# Reading a nanobody interface, mutation by mutation

The target is a surface-adhesin protein E-like domain-containing protein from Betaproteobacteria, possibly a single domain of it.

Target sequence: MTRLLRCLPLVLFCHAASAQWEMLGRNEDLRLFVDRGTVQRDGDVATLWQLVDYTSAQWVGAMTVMSVHQRVEYDCAARRTRTVAGAAYSEQMGRGRQVFTEKVANPEWVAIPAGGTGEALWKIACGAQ

Starting nanobody: QVQLVESGGGLVQTGGSLRLSCAASGRTISNYHTGWFRQAPGKEREFVSSITAGLGITFYANSVKGRFTISRDNAKNTVYLQMNSLKAEDTAVYYCAALPENSYYTRRPDEYDYWGQGTQVTVSS

In silico complex, binder last:
């Protein structure tokens, strides 16, 4: 009985495809998460996905938001960051409806201060450690 | 460096409305978490409302929910605070403040890096 339940390929595949959210920081309004498996690097710029999870409902216009999923770029040479796109969700942890999306026009690089979650994310994205 | 200039303050009767503006220069305001804070004489500066960098998620102090609305106009590089149903306890100097996106959002005033000079709002009965 070796037929492993090689169940349908779908089942095996689903079994392996989970996001791996790691909490990097929090305050009274939110928790910040990263998925290390989303890191992609192209030259001096690394990209990853971050998730901001709110402790209570927030608003974009008339729509309520509990979490946002952000695509963020990190400049590995100059230690800078910028958000380039994101999506807002009706439930925590990126669950529920996607109620809003945006691609940031003309994102600007912003320097990363030492000692905070921005530095931790930069090290994750750029592979320093 | 971002520079912030508030305007739109003034004297208004209870129940009235004002719109505050926070014009930014030097940098693109949508790359900053932007907040409104207020300080009455003899009191500590307190959080009023904020809008996050990027997607523009908004936050409100409980005392202003339903009466105040924050918004951002990226073409004008300006953040607004629409204040309706004003009460005497809304009397204060209102400050615009900004925090670079690389710091995650907070309502704590001591964590904001850039501040305007303030605009006075006076609500009289």
């Amino acid at each position: 009985m070796t037929r492993l339940l090689r169940c349908l390929p779908l089942v095996l595949f689903c079994h392996a495809a989970s996001a791996q959210w790691e909490m990097l920081g929090r305050n009274e309004d939110l928790r910040l998460f990263v998925d290390r498996g989303t890191v992609q690097r192209d030259g001096d710029v690394a990209t990853l996905w971050q998730l901001v999870d709110y402790t209570s409902a927030q608003w974009v216009g008339a729509m309520t938001v509990m979490s946002v999923h952000q695509r963020v770029e990190y400049d590995c040479a100059a230690r800078r960051t910028r958000t380039v796109a994101g999506a807002a969700y009706s439930e925590q942890m990126g669950r529920g409806r996607q109620v809003f999306t945006e691609k940031v026009a003309n994102p600007e690089w912003v320097a990363i201060p030492a000692g905070g979650t921005g530095e931790a994310l930069w090290k994750i994205a750029c592979g320093a450690q | 460096q971002v520079q912030l200039v508030e305007s739109g303050g003034g004297l208004v009767q209870t129940g009235g409305s004002l719109r505050l503006s926070c014009a930014a220069s030097g940098r693109t305001i949508s790359n900053y978490h932007t907040g409104w804070f207020r300080q009455a004489p003899g009191k500590e500066r307190e959080f009023v409302s904020s809008i996050t960098a990027g997607l523009g998620i908004t936050f409100y102090a409980n005392s202003v929910k339903g009466r105040f609305t924050i918004s951002r106009d990226n073409a004008k590089n300006t953040v607004y605070l629409q204040m309706n149903s004003l009460k005497a306890e809304d009397t204060a100097v209102y400050y615009c403040a900004a925090l670079p996106e690389n710091s995650y959002y907070t309502r704590r005033p001591d964590e904001y890096d850039y501040w305007g000079q303030g605009t006075q709002v006076t609500v009289s009965s």

The site spans several target strands and nearby loops. The binder's CDR1 meets target Glu108, while CDR2 covers a largely hydrophobic patch around target Tyr54, Val60, Val68 and Phe100. CDR3 reaches from target Thr83 and Val110 to the acidic loop at target Glu28 and Asp29. Numbering is sequential along each chain and follows no antibody scheme.

All structures and outcomes here are computed predictions, with no binding measured. Each candidate is made from, and compared with, the best design so far, called the incumbent.

## I57V

The calculation favors I57V, which becomes the incumbent. Binder Ile57 lies against target Tyr54, Gln58, Val60, Val65 and Val68. Valine, one carbon smaller, lets go of Val65 and Val68 and keeps the rest. These contacts alone do not explain the gain.

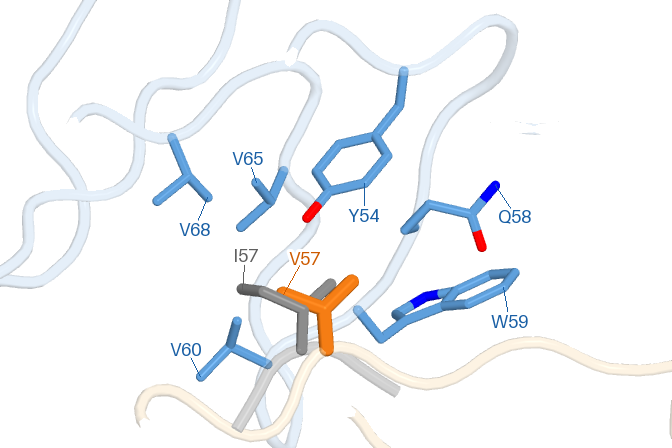
I57V, with the old side chain gray, the new one orange, and target residues including Tyr54, Gln58 and Val60 blue. These views use one predicted model apiece and draw its polar contacts as dashes; some don't hold up in repeat predictions, and the text doesn't count them.

## V57M

V57M is strongly disfavored, so valine stays. Methionine reaches target Val65 but leaves target Gln58, and neighboring binder Thr58 loses its backbone hydrogen bond to target Trp59. A beta-branched residue, which prefers an extended backbone, may support that pairing better than flexible methionine.

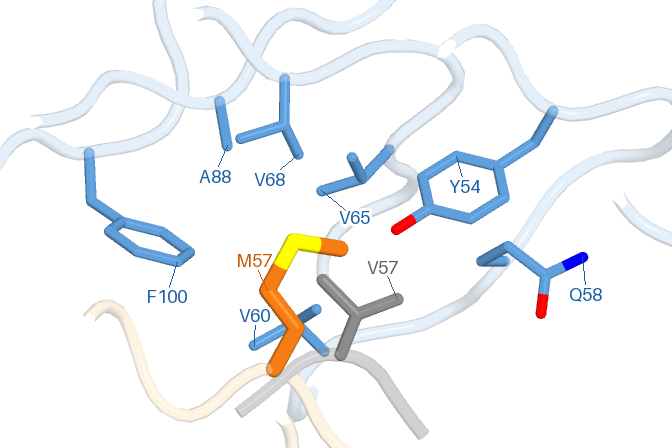
V57M among target Tyr54, Gln58, Val60 and Val65.

## L55F/P100A

The calculation is indifferent to L55F/P100A, and neither mutation is kept. Binder Phe55 covers the same surface as leucine, including target Val68, Gly86 and Phe100. Binder Pro100 rests on target Val110, which alanine only grazes. Both changes may be tolerated, although opposing effects could also cancel.

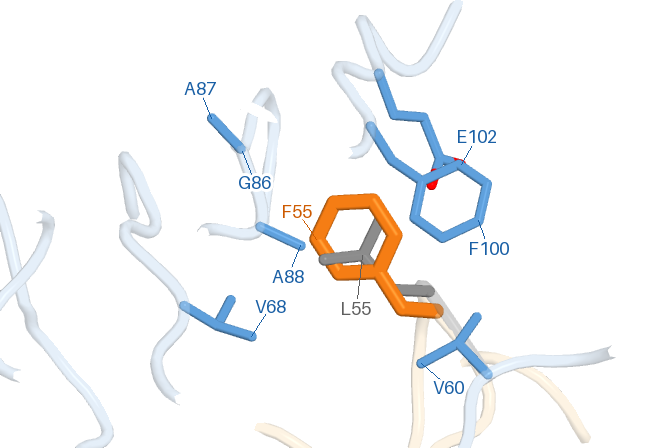
L55F beside target Val68, Gly86, Phe100 and Glu102.

## G56S/F59V

G56S/F59V is heavily disfavored and discarded. Binder Phe59 lies against target Asp29, Tyr54 and Gln58, whereas valine loses Tyr54 and scarcely reaches the others. Binder position 56 only brushes the target, as either glycine or serine. Losing the aromatic ring is a plausible cost, but the serine may share the blame.

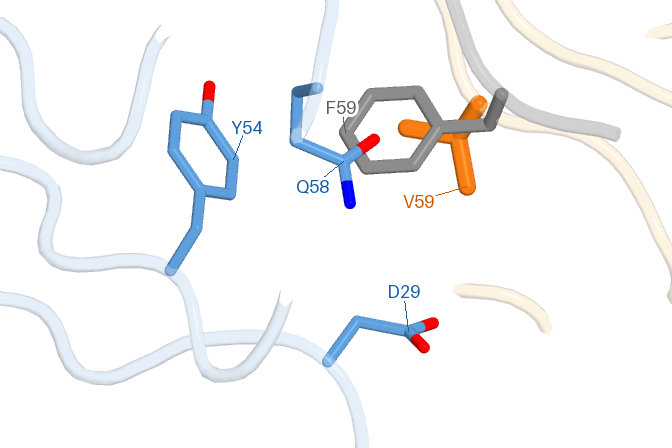
F59V with target Asp29, Tyr54 and Gln58.

## N31S

N31S is neither favored nor disfavored, and the incumbent stands. Binder Asn31 hydrogen-bonds to target Glu108, while the shorter serine makes only glancing contact with target Glu108 and Val110. That bond appears dispensable, perhaps because water can replace it.

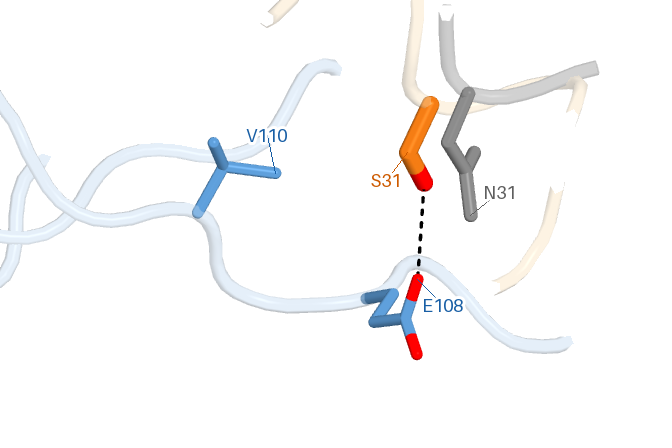
N31S near target Glu108 and Val110.

## G54A/N102S

The calculation strongly favors G54A/N102S, and both mutations enter the incumbent. Binder Gly54 hardly meets target Glu102, whereas alanine adds a methyl group and settles against target Thr83. Binder Ser102 preserves asparagine's hydrogen bond to the backbone of target Ala111, while its packing shifts from target Thr81 to Ile112. Either change could improve the fit, and their contributions cannot be separated.

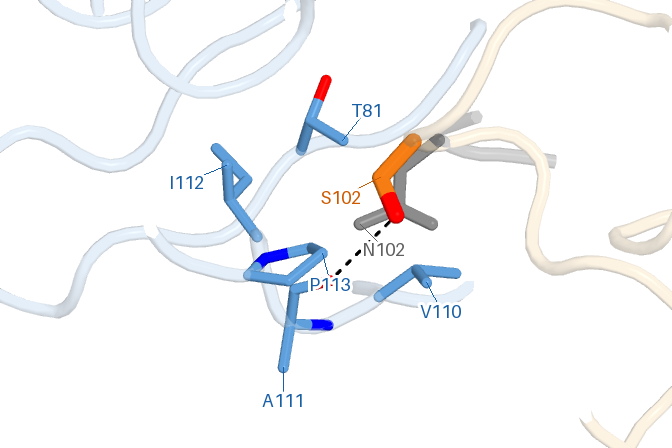
N102S with target Thr81, Ala111 and Ile112.

## G56T

G56T is disfavored, so glycine remains. Like glycine, threonine only skims target Trp59 and Val60. Nearby, binder Leu55 gains a backbone hydrogen bond to target Glu102, but binder Val57 loses its packing against target Val60. Glycine's conformational freedom may help this loop seat its neighbors.

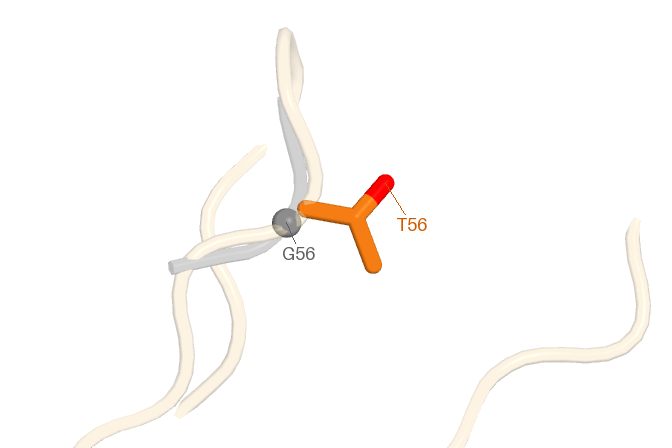
G56T, with no target residue near enough to be drawn.

## S102P

S102P is disfavored by a wide margin and dropped. Proline touches target Thr81 but gives up serine's hydrogen bond to target Ala111 and its contact with target Ile112. Binder Glu101 also loses its bond to the backbone of target Thr83. Serine and asparagine can both donate hydrogen bonds; proline cannot, and its rigid ring probably distorts the loop too.

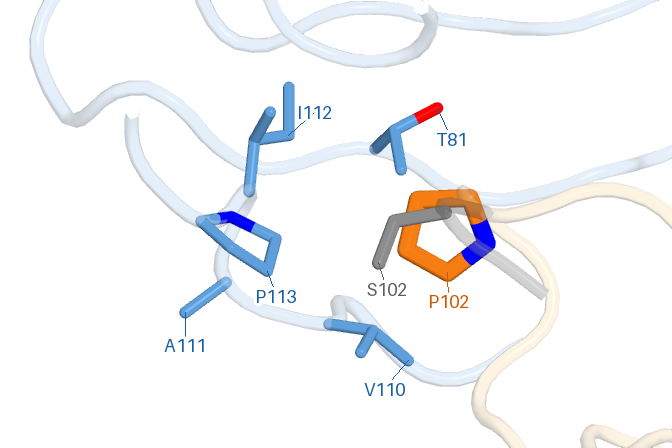
S102P beside target Thr81, Ala111 and Ile112.

## R107L

The calculation strongly disfavors R107L, leaving the incumbent unchanged. Binder Arg107 lies along target Glu28 and forms a salt bridge with target Asp29. Leucine touches Asp29 without offering a countercharge, and binder Phe59 and Tyr105 lose their contacts with that aspartate. A hydrocarbon side chain seems poorly suited to this acidic loop.

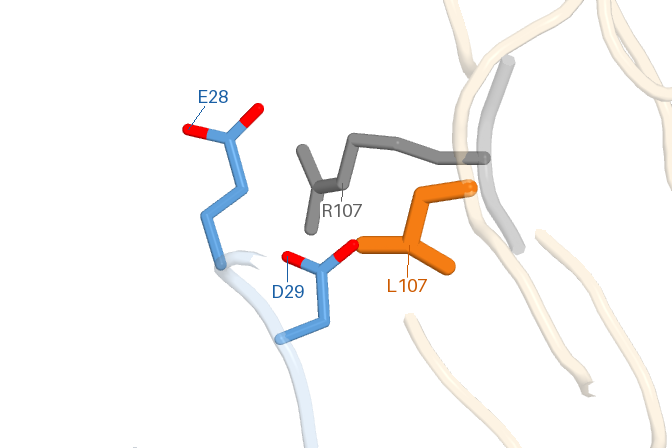
R107L facing target Glu28 and Asp29.

## T58S/R107K

T58S/R107K is disfavored and set aside. Binder Ser58 keeps the backbone pairing with target Trp59 and packs against it, but lacks threonine's additional hydrogen bond to that backbone. Binder Lys107 retains the salt bridge to target Asp29 while losing contact with target Glu28. Even conservative substitutions can remove useful detail, though which one matters here is unresolved.

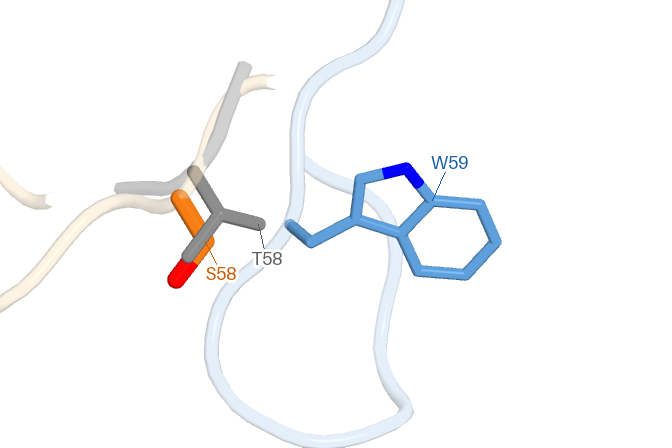
T58S alongside target Trp59.

## R107T

R107T is strongly disfavored, and arginine stays. Short, neutral threonine barely reaches target Glu28 and Asp29, so the salt bridge disappears. New contacts from binder Tyr104 to target Gly25, Arg26 and Asn27 do not compensate. Together with the leucine result, this suggests that the position needs reach and positive charge.

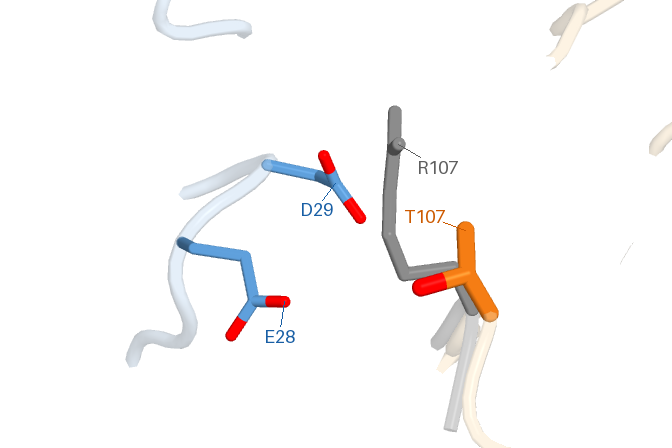
R107T near target Glu28 and Asp29.

## E101D

E101D is favored by the calculation and joins the incumbent. Binder Glu101 hydrogen-bonds to both the side chain and backbone of target Thr83; the shorter aspartate keeps only the side-chain bond. Elsewhere, binder Pro100 gains packing against target Val110, and binder Arg27 gains a salt bridge to target Glu108 and a hydrogen bond to the backbone of target Trp109. The benefit may come from letting the surrounding loops settle closer.

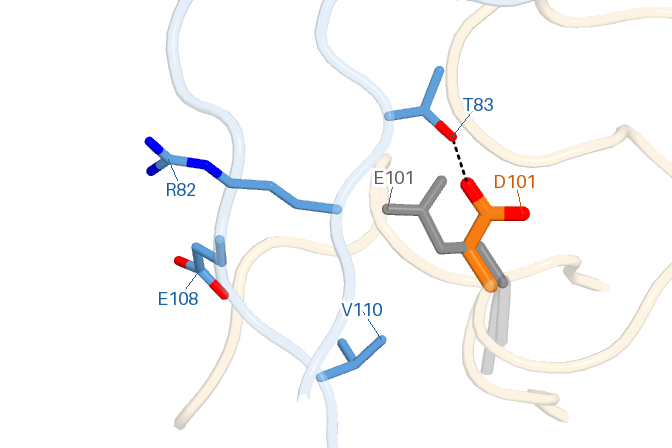
E101D with target Thr83, Glu108 and Val110.

## R27K

R27K makes little difference to the calculation and is not adopted. Lysine only brushes target Glu108, losing arginine's salt bridge there and its bond to target Trp109. This tempers the previous explanation: the new contacts of binder Arg27 are unlikely to account for the gain from E101D by themselves.

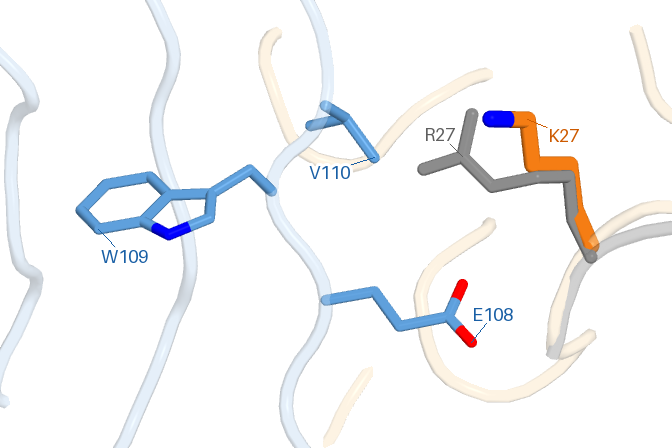
R27K beside target Glu108, Trp109 and Val110.

## V57I

V57I comes out about level with the incumbent, so valine is retained. Isoleucine recovers target Val65 and Val68 with no evident benefit. Valine's earlier advantage may therefore depend on the rest of the binder, and either beta-branched residue now serves.

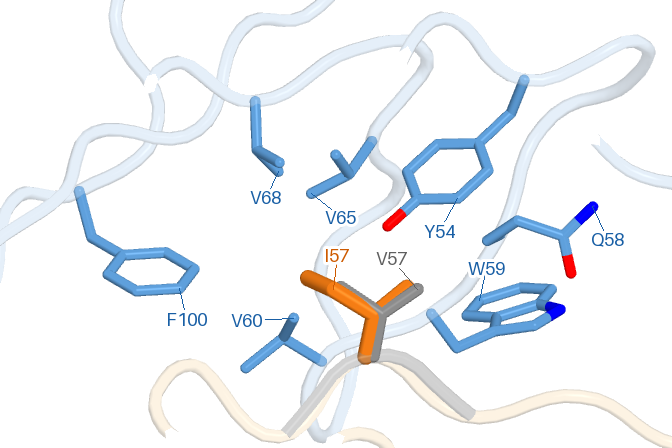
V57I among target Tyr54, Gln58, Val60, Val65 and Val68.

## Y104R/Y105D

The calculation heavily disfavors Y104R/Y105D, and both tyrosines stay. Binder Tyr104 nestles against target Gly25, Arg26, Leu30, Leu32 and Thr117 and hydrogen-bonds to the Arg26 backbone; arginine retains only Leu32. Binder Asp105 hydrogen-bonds to target Asn27, as the Tyr105 backbone does, but loses the packing against target Asp29 and Leu30. Exchanging broad rings for charges probably suits this partly nonpolar surface badly, though neither mutation is tested alone.

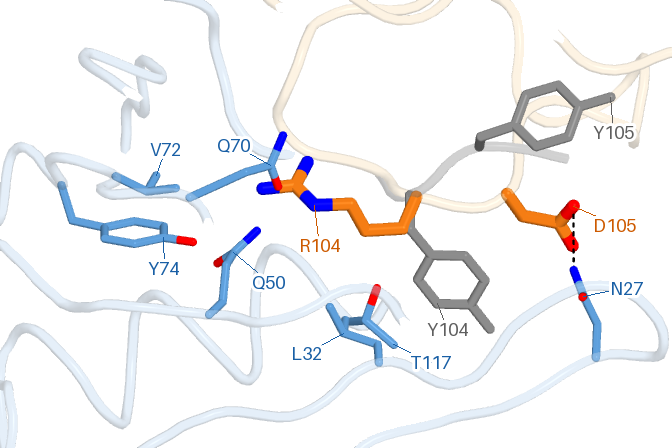
Y104R/Y105D with target residues including Asn27, Leu32 and Thr117.

## L55D

L55D is strongly disfavored and is not carried forward. Binder Leu55 sits against target Val68, Gly86 and Phe100. Aspartate trades that packing for a hydrogen bond to target Gln70 and brings a negative charge close to target Glu102. Lost hydrophobic contact and charge repulsion are the likely costs, consistent with the apparent tolerance of phenylalanine here.

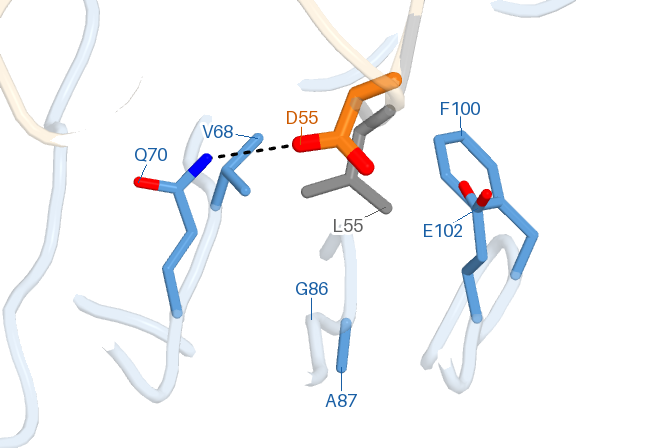
L55D among target Val68, Gln70, Phe100 and Glu102.

## The final design: G54A/I57V/E101D/N102S

The best design overall carries G54A/I57V/E101D/N102S. The calculation strongly favors it over the starting nanobody and predicts its interface with confidence.

Final sequence: QVQLVESGGGLVQTGGSLRLSCAASGRTISNYHTGWFRQAPGKEREFVSSITAALGVTFYANSVKGRFTISRDNAKNTVYLQMNSLKAEDTAVYYCAALPDSSYYTRRPDEYDYWGQGTQVTVSS

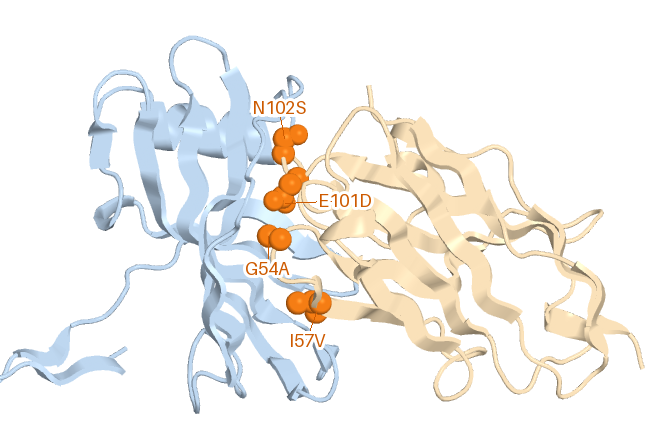
The final complex, with the target pale blue, the binder pale orange, and side chains that differ from the start as orange spheres.

## What this target wants from a binder

In the binder's CDR2, the predictions favor a hydrophobic side chain at 55, a beta-branched one at 57, and backbone pairing between Thr58 and target Trp59. Glycine is preferred at 56. Support for binder Ala54 and Phe59 comes only from paired mutations.

In CDR3, they favor aspartate at 101 beside target Thr83, a small hydrogen-bond donor at 102 for the backbone of target Ala111, the tyrosine pair at 104 and 105, and arginine at 107 facing the acidic loop. CDR1 seems more permissive, at least at 27 and 31.

The predictions argue against a negative charge at binder position 55, threonine at 56, methionine at 57, proline at 102, charges replacing both tyrosines, and neutral residues at 107. More contact is not automatically better, so judge each side chain also by what happens to its neighbors.